The surface this antibody Fv covers on a Bacillaceae acylphosphatase is mostly one helix and the strand running beside it. Hydrophobic side chains sit between the two, with glutamates and arginines around them.

Target: MKTIHLIVHGHVQGVGFRYFAQTAALSEKVSGWVKNKEDGTVEAVAQGTENQLQSFVHTLRSGNRYARVEEIKVREADQNQAYADFKIIR

Starting Fv: VH: QVQLVQSGAEVKKPGASVKVSCKASGYTFTHALMNWVRQAPGQGLEWMGDIFTLNGKTQYDKKFQGRVTMTRDTSISTAYMELSRLRSDDTAVYYCARQPESIYTDNPMDVWGQGTTVTVSS VL: DIQMTQSPSFLSASVGDRVTITCRASQGINKLLAWYQQKPEKAPKRLIYAASTLQSGVPSRFSGSGSGTEFTLTISSLQPEDFATYYCQQYLNYPYTFGQGTKLEIK

In silico complex, binder last:
Amino acid sequence: MKTIHLIVHGHVQGVGFRYFAQTAALSEKVSGWVKNKEDGTVEAVAQGTENQLQSFVHTLRSGNRYARVEEIKVREADQNQAYADFKIIR
Amino acid sequence: QVQLVQSGAEVKKPGASVKVSCKASGYTFTHALMNWVRQAPGQGLEWMGDIFTLNGKTQYDKKFQGRVTMTRDTSISTAYMELSRLRSDDTAVYYCARQPESIYTDNPMDVWGQGTTVTVSS
Amino acid sequence: DIQMTQSPSFLSASVGDRVTITCRASQGINKLLAWYQQKPEKAPKRLIYAASTLQSGVPSRFSGSGSGTEFTLTISSLQPEDFATYYCQQYLNYPYTFGQGTKLEIK
């Protein structure tokens, strides 16, 4: 079980990207959260096995029909809490 | 030591199917995507699609959607590309190419197979 | 789809010359661009990824630059073994797309 922190750069706000991320997380059995940041990026925390996280991040890099993902900055995060689901945070 | 070894040349008639194999060695097979790229004689490179070998999910270029099927067998570290309803303009060299998958970095194809020549003629 | 356009399509140069090949994307791709070299009858070989990162084992005379929509591959002192076709490729979005290629002839 691993926790990662993601900052998603590109044309990613106002285009259904957070719902796309939540759907991807459900499909990959990844928990955590996603939110829009004031600087135009999307921030997420994702928790799962190495394989689940690989699939999740790959899905996000592909983007949805309306979002253009230019870069995802990923780092390993401290595991200071467990997440039960994947929430969109406002 | 990463190596991709493809199946041998094929000659097919229009309307037939071809299935090309790509056996991988020297890396963890499930930690990469396998891409398929073709090159018609005297032409450039054309991306056909890829498969994430961990879970079998595929992406195809719309030009091949409905005619191409990409699969893998993780027990023998082998990827497959099958192209159906062949036409003469499908004559090309077909390459497999590894794309390393990393949580932390976005990577392009790095290692290519030797290519498989598929000739479609009546 | 993101279109990749290389310039020039053909290039003839002498050993020792500095050679520049350009690649233009139809929309911004950040630095998600790779350069491949292909010699006749051979599979492509990756030279550069992330626009400017040199593949291990590739001679230092090769360099890449650019971001967004405009990219260049430079060979600082052309060698006889550099005769090949060069392709750029974007890997930001599906479908992945290649430039049409630049055939480099020595002489």

The structures are computed, and every effect on binding reflects a prediction model's judgment of the interface, with nothing measured. Numbering is sequential along each chain.

In the starting design, our first lead, CDR-H2 lies along the target helix at N51, Q54, S55 and H58. CDR-H3 sets heavy-chain I103 against target L53, Q54 and V74, and makes backbone hydrogen bonds with target R61. The light chain covers the strand around target R68 and E70.

The first mutant is heavy-chain N55->Y/light-chain N93->Y. N55, in CDR-H2, hydrogen-bonds to target S55, while N93, in CDR-L3, only brushes target R61, S62, R68 and V69. Predicted affinity falls, and the model cannot place the Fv reliably. Losing the hydrogen bond or crowding in the rings could be responsible.

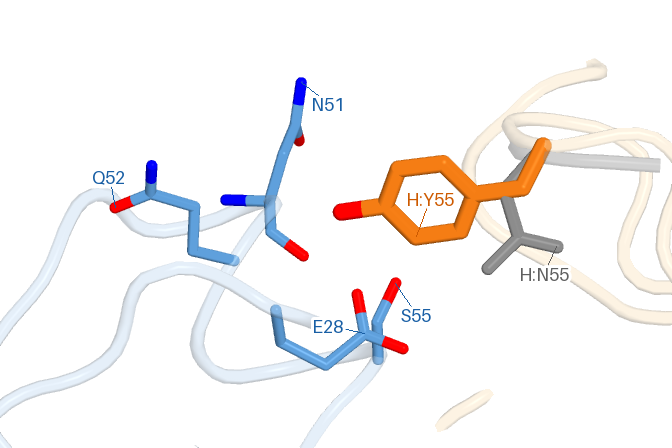
Heavy-chain N55->Y beside target E28, N51, Q52 and S55, with the old side chain gray, the new one orange and target residues blue. Only one of the repeated predictions is pictured each time, with dashes for its possible hydrogen bonds; the text goes by what most predictions agree on, which may be fewer bonds.

Next is heavy-chain T105->S/light-chain L92->F. T105, in CDR-H3, has a backbone hydrogen bond with target R61, and L92, in CDR-L3, rests against target R68 and E70. This mutant is less likely to bind, by the model. No dependable complex emerges. Serine could keep a backbone bond, so I suspect the bulkier phenylalanine, though neither mutation is isolated.

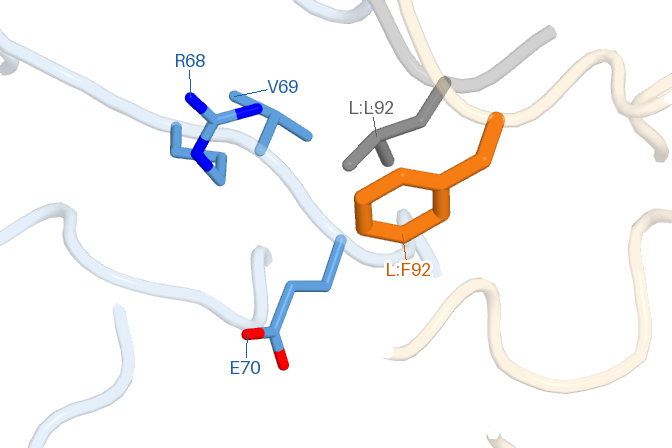
Light-chain L92->F with target R68, V69 and E70.

Light-chain G28->E adds an acidic side chain where CDR-L1 just grazes target R68. Predicted binding weakens, and the pose is uncertain. A nearby arginine does not guarantee a salt bridge: the loop may need glycine's flexibility, or target E70 may repel the new charge.

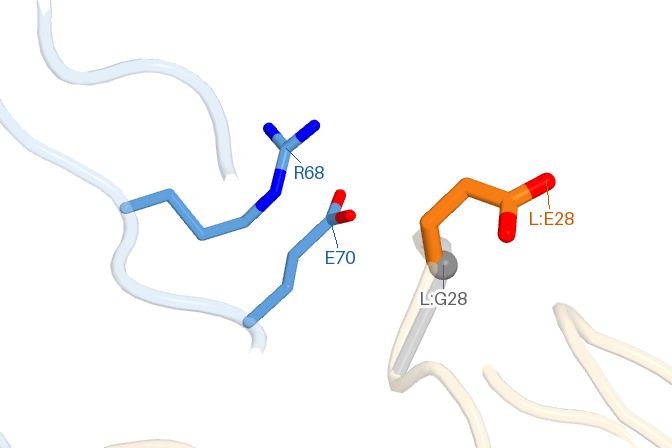
Light-chain G28->E near target R68 and E70.

Heavy-chain Y104->F/light-chain Q27->Y removes the hydroxyl from a CDR-H3 ring lying on target V74 and R75, and enlarges a CDR-L1 residue that skims target R68. The model rates binding less likely than for the current lead. With no trustworthy structure, the contacts cannot say which mutation is at fault.

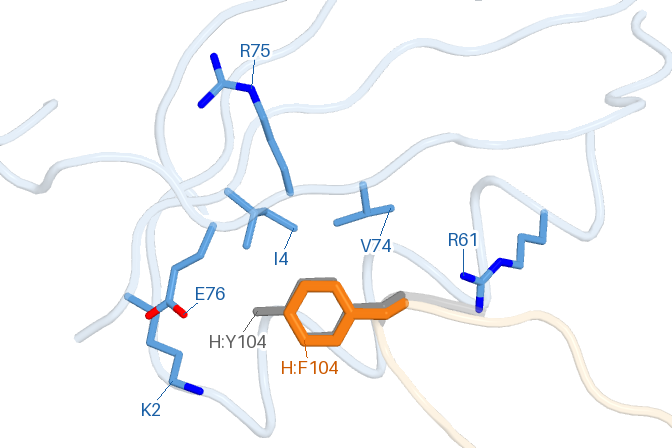
Heavy-chain Y104->F among target K2, I4, R61, V74, R75 and E76.

Light-chain N30->S shortens a CDR-L1 residue that hydrogen-bonds to the backbone of target E70. Predicted affinity is about level, and the current lead stays. Serine keeps only a faint contact with E70, while light-chain L92 picks up packing against target V69, which may offset the lost bond.

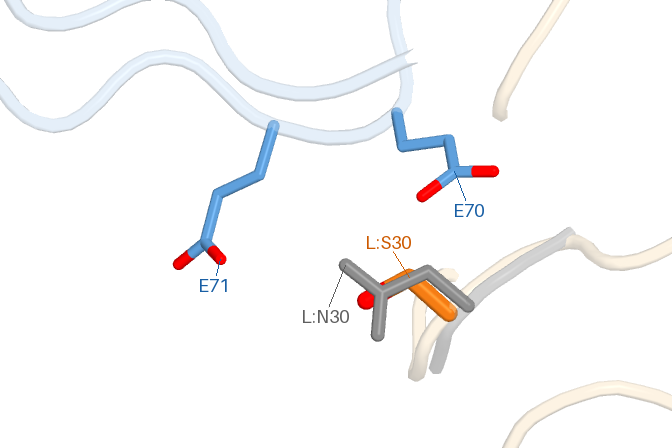
Light-chain N30->S beside target E70 and E71.

Heavy-chain L54->D/D106->V puts a charge where CDR-H2 leans on target N51 and removes one where CDR-H3 leans on target R61. The pair lowers predicted affinity, leaving no clear binding mode. Aspartate may be a poor substitute for leucine's packing, and branched, nonpolar valine may not suit the spot beside the arginine.

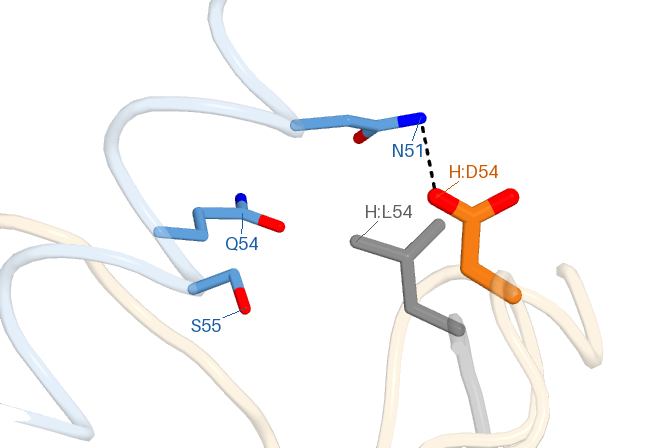
Heavy-chain L54->D with target N51, Q54 and S55.

Light-chain N30->R replaces the asparagine bonded to the target E70 backbone with a long, positive side chain. By the model, binding becomes less likely, and the Fv has no settled placement. Target E70 and E71 look like attractive partners, but since serine is tolerated, arginine may simply be too large.

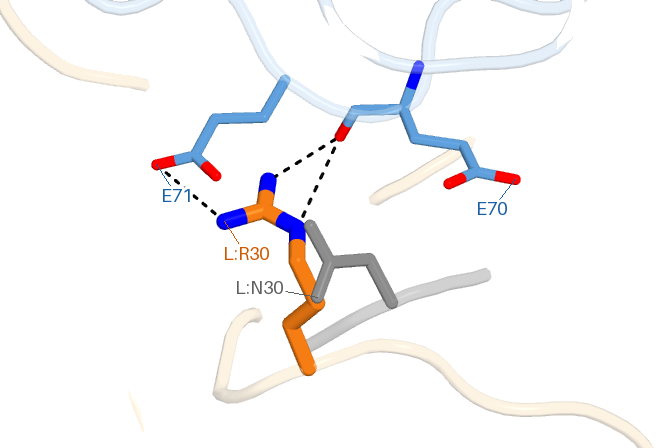
Light-chain N30->R beside target E70 and E71.

Heavy-chain S102->V/light-chain Y94->M changes both CDR3 loops. S102 makes a backbone hydrogen bond with target R61, while Y94 hydrogen-bonds to target H58 and sits against S62. Predicted affinity drops, and the modelled complex is too uncertain to read. Methionine cannot reproduce the tyrosine's hydrogen bond and valine may distort CDR-H3, so either could contribute.

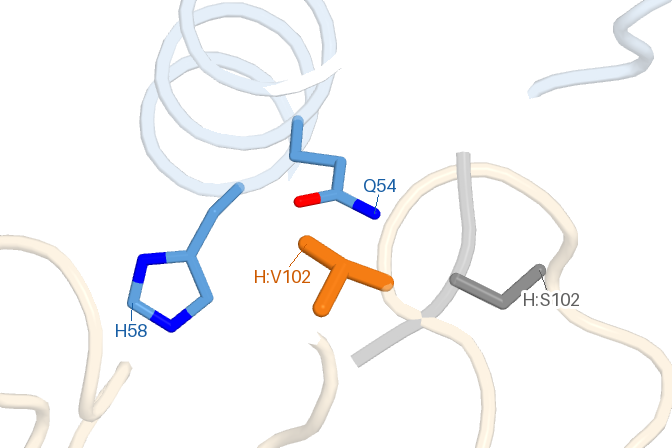
Heavy-chain S102->V near target Q54 and H58.

Heavy-chain H31->K/light-chain L32->N alters two peripheral residues: H31, in CDR-H1, brushes target N51 and Q54, and L32, in CDR-L1, brushes target E70. Predicted affinity rises, and this becomes the current lead. K31 forms a salt bridge with target E50 at the start of the helix, while N32 still hardly reaches E70. The new charge pair is a plausible reason, but the mutations are only tested together and both carry forward.

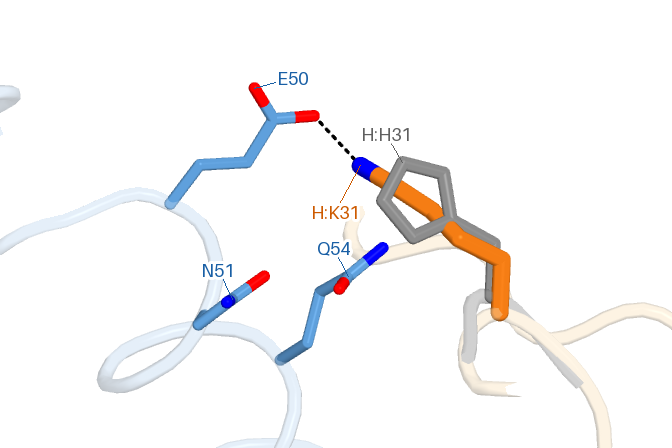
Heavy-chain H31->K with target E50, N51 and Q54.

Heavy-chain Y104->F now comes alone, on a lead whose tyrosine lies across target V74, R75 and E76. The mutant is less likely to bind, by the model, and yields no reliable pose. Only the hydroxyl is gone, which suggests that a polar tip matters along this charged strand, although no specific hydrogen bond explains it.

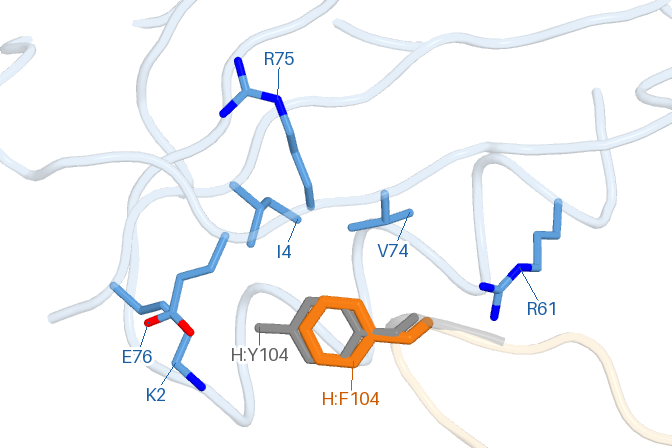
Heavy-chain Y104->F with target K2, I4, R61, V74, R75 and E76.

Heavy-chain D106->N turns the acid resting against target R61 into an amide of similar size. The model finds binding more likely, so N106 joins the current lead. It still lies against R61, and heavy-chain K31 gains a hydrogen bond to target N51. The contacts do not show why dropping a negative charge beside arginine helps. Perhaps the aspartate, which made no salt bridge, was costly to bury.

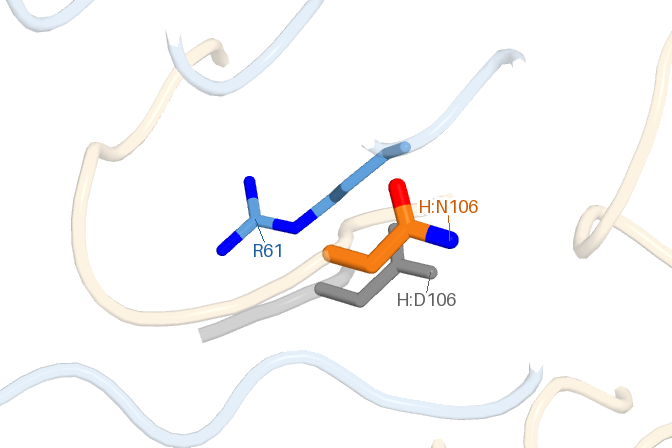
Heavy-chain D106->N beside target R61.

In heavy-chain Y104->W/light-chain N30->D, the outgoing tyrosine rests on target V74, and the asparagine now only grazes target E70 and E71. Predicted affinity declines. W104 spreads over target V74, R75 and E76, but D30 lands close to the like charge of target E71. Repulsion may outweigh the broader packing, or tryptophan may lack whatever the tyrosine hydroxyl provides.

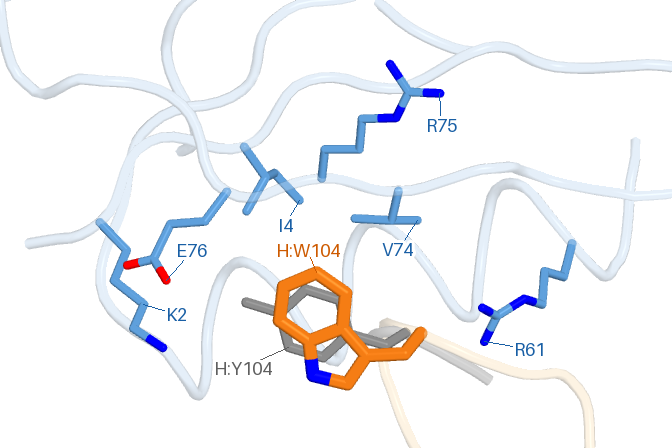
Heavy-chain Y104->W among target K2, I4, R61, V74, R75 and E76.

Light-chain Y94->H puts a smaller ring where tyrosine sits against target S62. Binding is less likely, according to the model. Histidine keeps that contact, and hydrogen bonds appear from heavy-chain D50, N55 and K57 to target H58, S55 and S27, respectively. Those gains do not explain the outcome; the larger tyrosine may just fill this spot better.

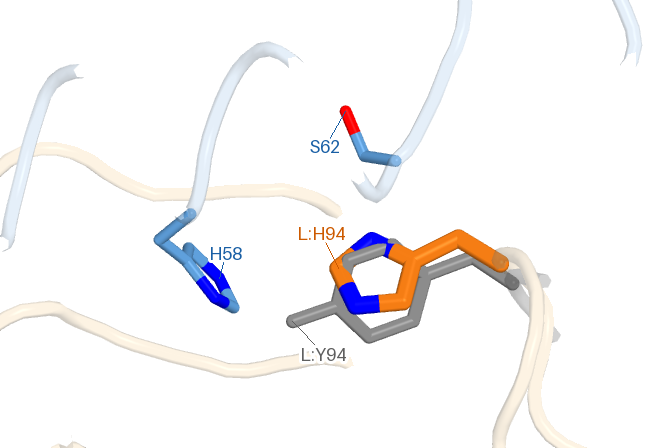
Light-chain Y94->H with target H58 and S62.

Heavy-chain F52->S/N55->T reworks CDR-H2, where F52 covers target Q54 and S55, and N55 lightly touches target E28 and S55. Predicted affinity is essentially unchanged, and neither mutation is kept. S52 has no consistent contact, T55 skims target S55, and heavy-chain E101 loses its salt bridge with target R61. This suggests that neither the ring nor that bridge is essential.

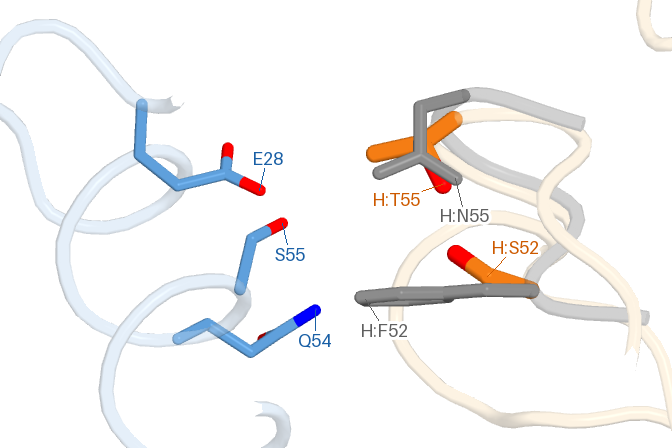
Heavy-chain F52->S/N55->T near target E28, Q54 and S55.

Heavy-chain T105->N swaps an amide into a position with a backbone hydrogen bond to target R61. The model finds it about as likely to bind, so the current lead keeps threonine. N105 makes only glancing contact with R61, implying that this particular bond is dispensable.

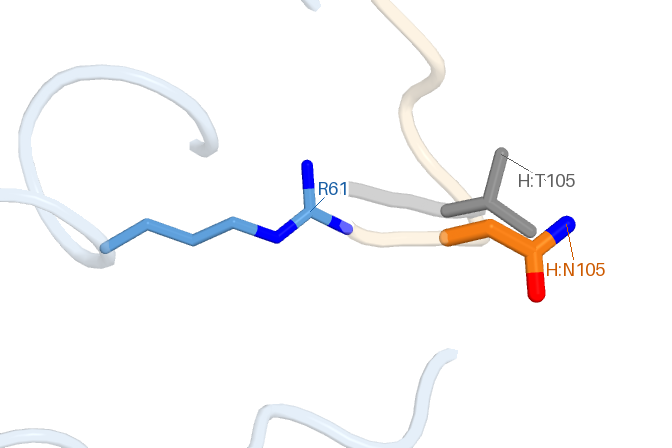
Heavy-chain T105->N beside target R61.

Heavy-chain T105->V/light-chain L92->W makes that same partner of target R61 nonpolar and enlarges the leucine lying on target E70. Predicted affinity falls sharply. V105 hardly contacts R61, and W92 presses against target E70 and E71. Since N105 loses the same bond without harm, likelier causes are a big aromatic against acidic residues or the loss of polarity at heavy-chain 105.

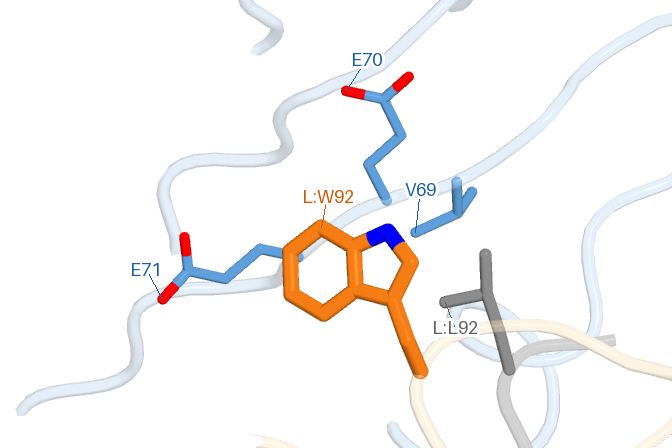
Light-chain L92->W with target V69, E70 and E71.

Heavy-chain E101->F/light-chain N93->I makes two polar residues hydrophobic. E101, in CDR-H3, lies against target Q54 and H58, hydrogen-bonds to H58 and forms a salt bridge with R61; N93 hydrogen-bonds to target R68. Predicted affinity rises sharply, and both mutations enter the current lead.

F101 keeps the packing against target Q54 and H58, and I93 lies against target R68. Heavy-chain I103 trades target L53 for V57, and heavy-chain N55 regains its bond to target S55. Meanwhile, heavy-chain K31 loses its bond to target N51, and heavy-chain F52 leaves target S55. Covering the helix face and the arginine may be worth more than polar bonds that compete with water, though neither mutation can be credited alone.

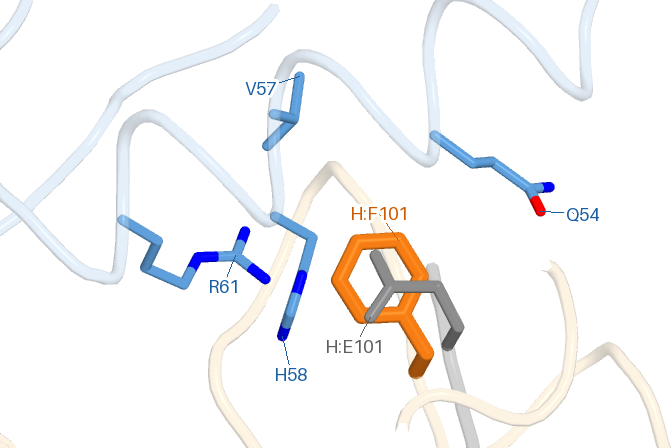
Heavy-chain E101->F with target Q54, V57, H58 and R61.

That mutant is the best of the series, with a confidently modelled interface and predicted binding far better than the start's. It carries heavy-chain H31->K/E101->F/D106->N and light-chain L32->N/N93->I.

Final Fv: VH: QVQLVQSGAEVKKPGASVKVSCKASGYTFTKALMNWVRQAPGQGLEWMGDIFTLNGKTQYDKKFQGRVTMTRDTSISTAYMELSRLRSDDTAVYYCARQPFSIYTNNPMDVWGQGTTVTVSS VL: DIQMTQSPSFLSASVGDRVTITCRASQGINKNLAWYQQKPEKAPKRLIYAASTLQSGVPSRFSGSGSGTEFTLTISSLQPEDFATYYCQQYLIYPYTFGQGTKLEIK

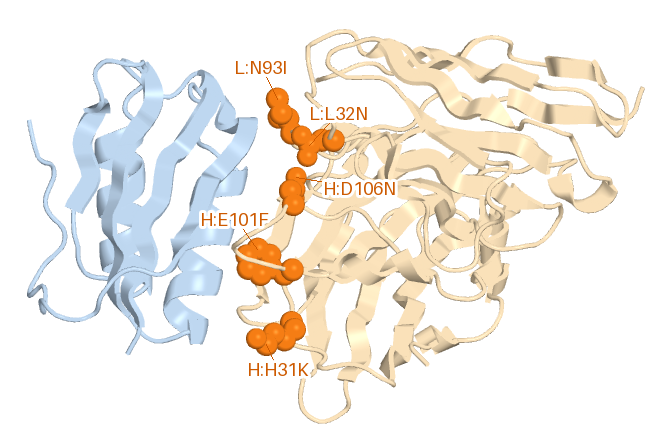
The final complex, with the target pale blue, the Fv pale orange and side chains that differ from the start as orange spheres.

For this target, the predictions favor a CDR-H3 that combines hydrophobic packing with backbone hydrogen bonds. On the heavy chain, that means F101 over target Q54 and H58, I103 among target I4, V57 and V74, and tyrosine, hydroxyl included, at 104. Target R61 is held by backbone bonds with heavy-chain S102 and I103, with a neutral amide preferred to an acid at heavy-chain 106.

Around that core, the favored design pairs heavy-chain K31 and K57 with target E50 and E28. It sets light-chain L92 and I93 against target E70 and R68, and keeps light-chain Y94 on target S62. Heavy-chain 52, 55 and 105 appear to tolerate some small polar replacements.

The predictions argue against glutamate at light-chain 28, arginine at light-chain 30 and histidine at light-chain 94. On the weaker evidence of paired mutations, they also disfavor aromatics at light-chain 92 and acids at light-chain 30 or heavy-chain 54. Near target E70 and E71, modestly sized, uncharged side chains are the safest predicted choice.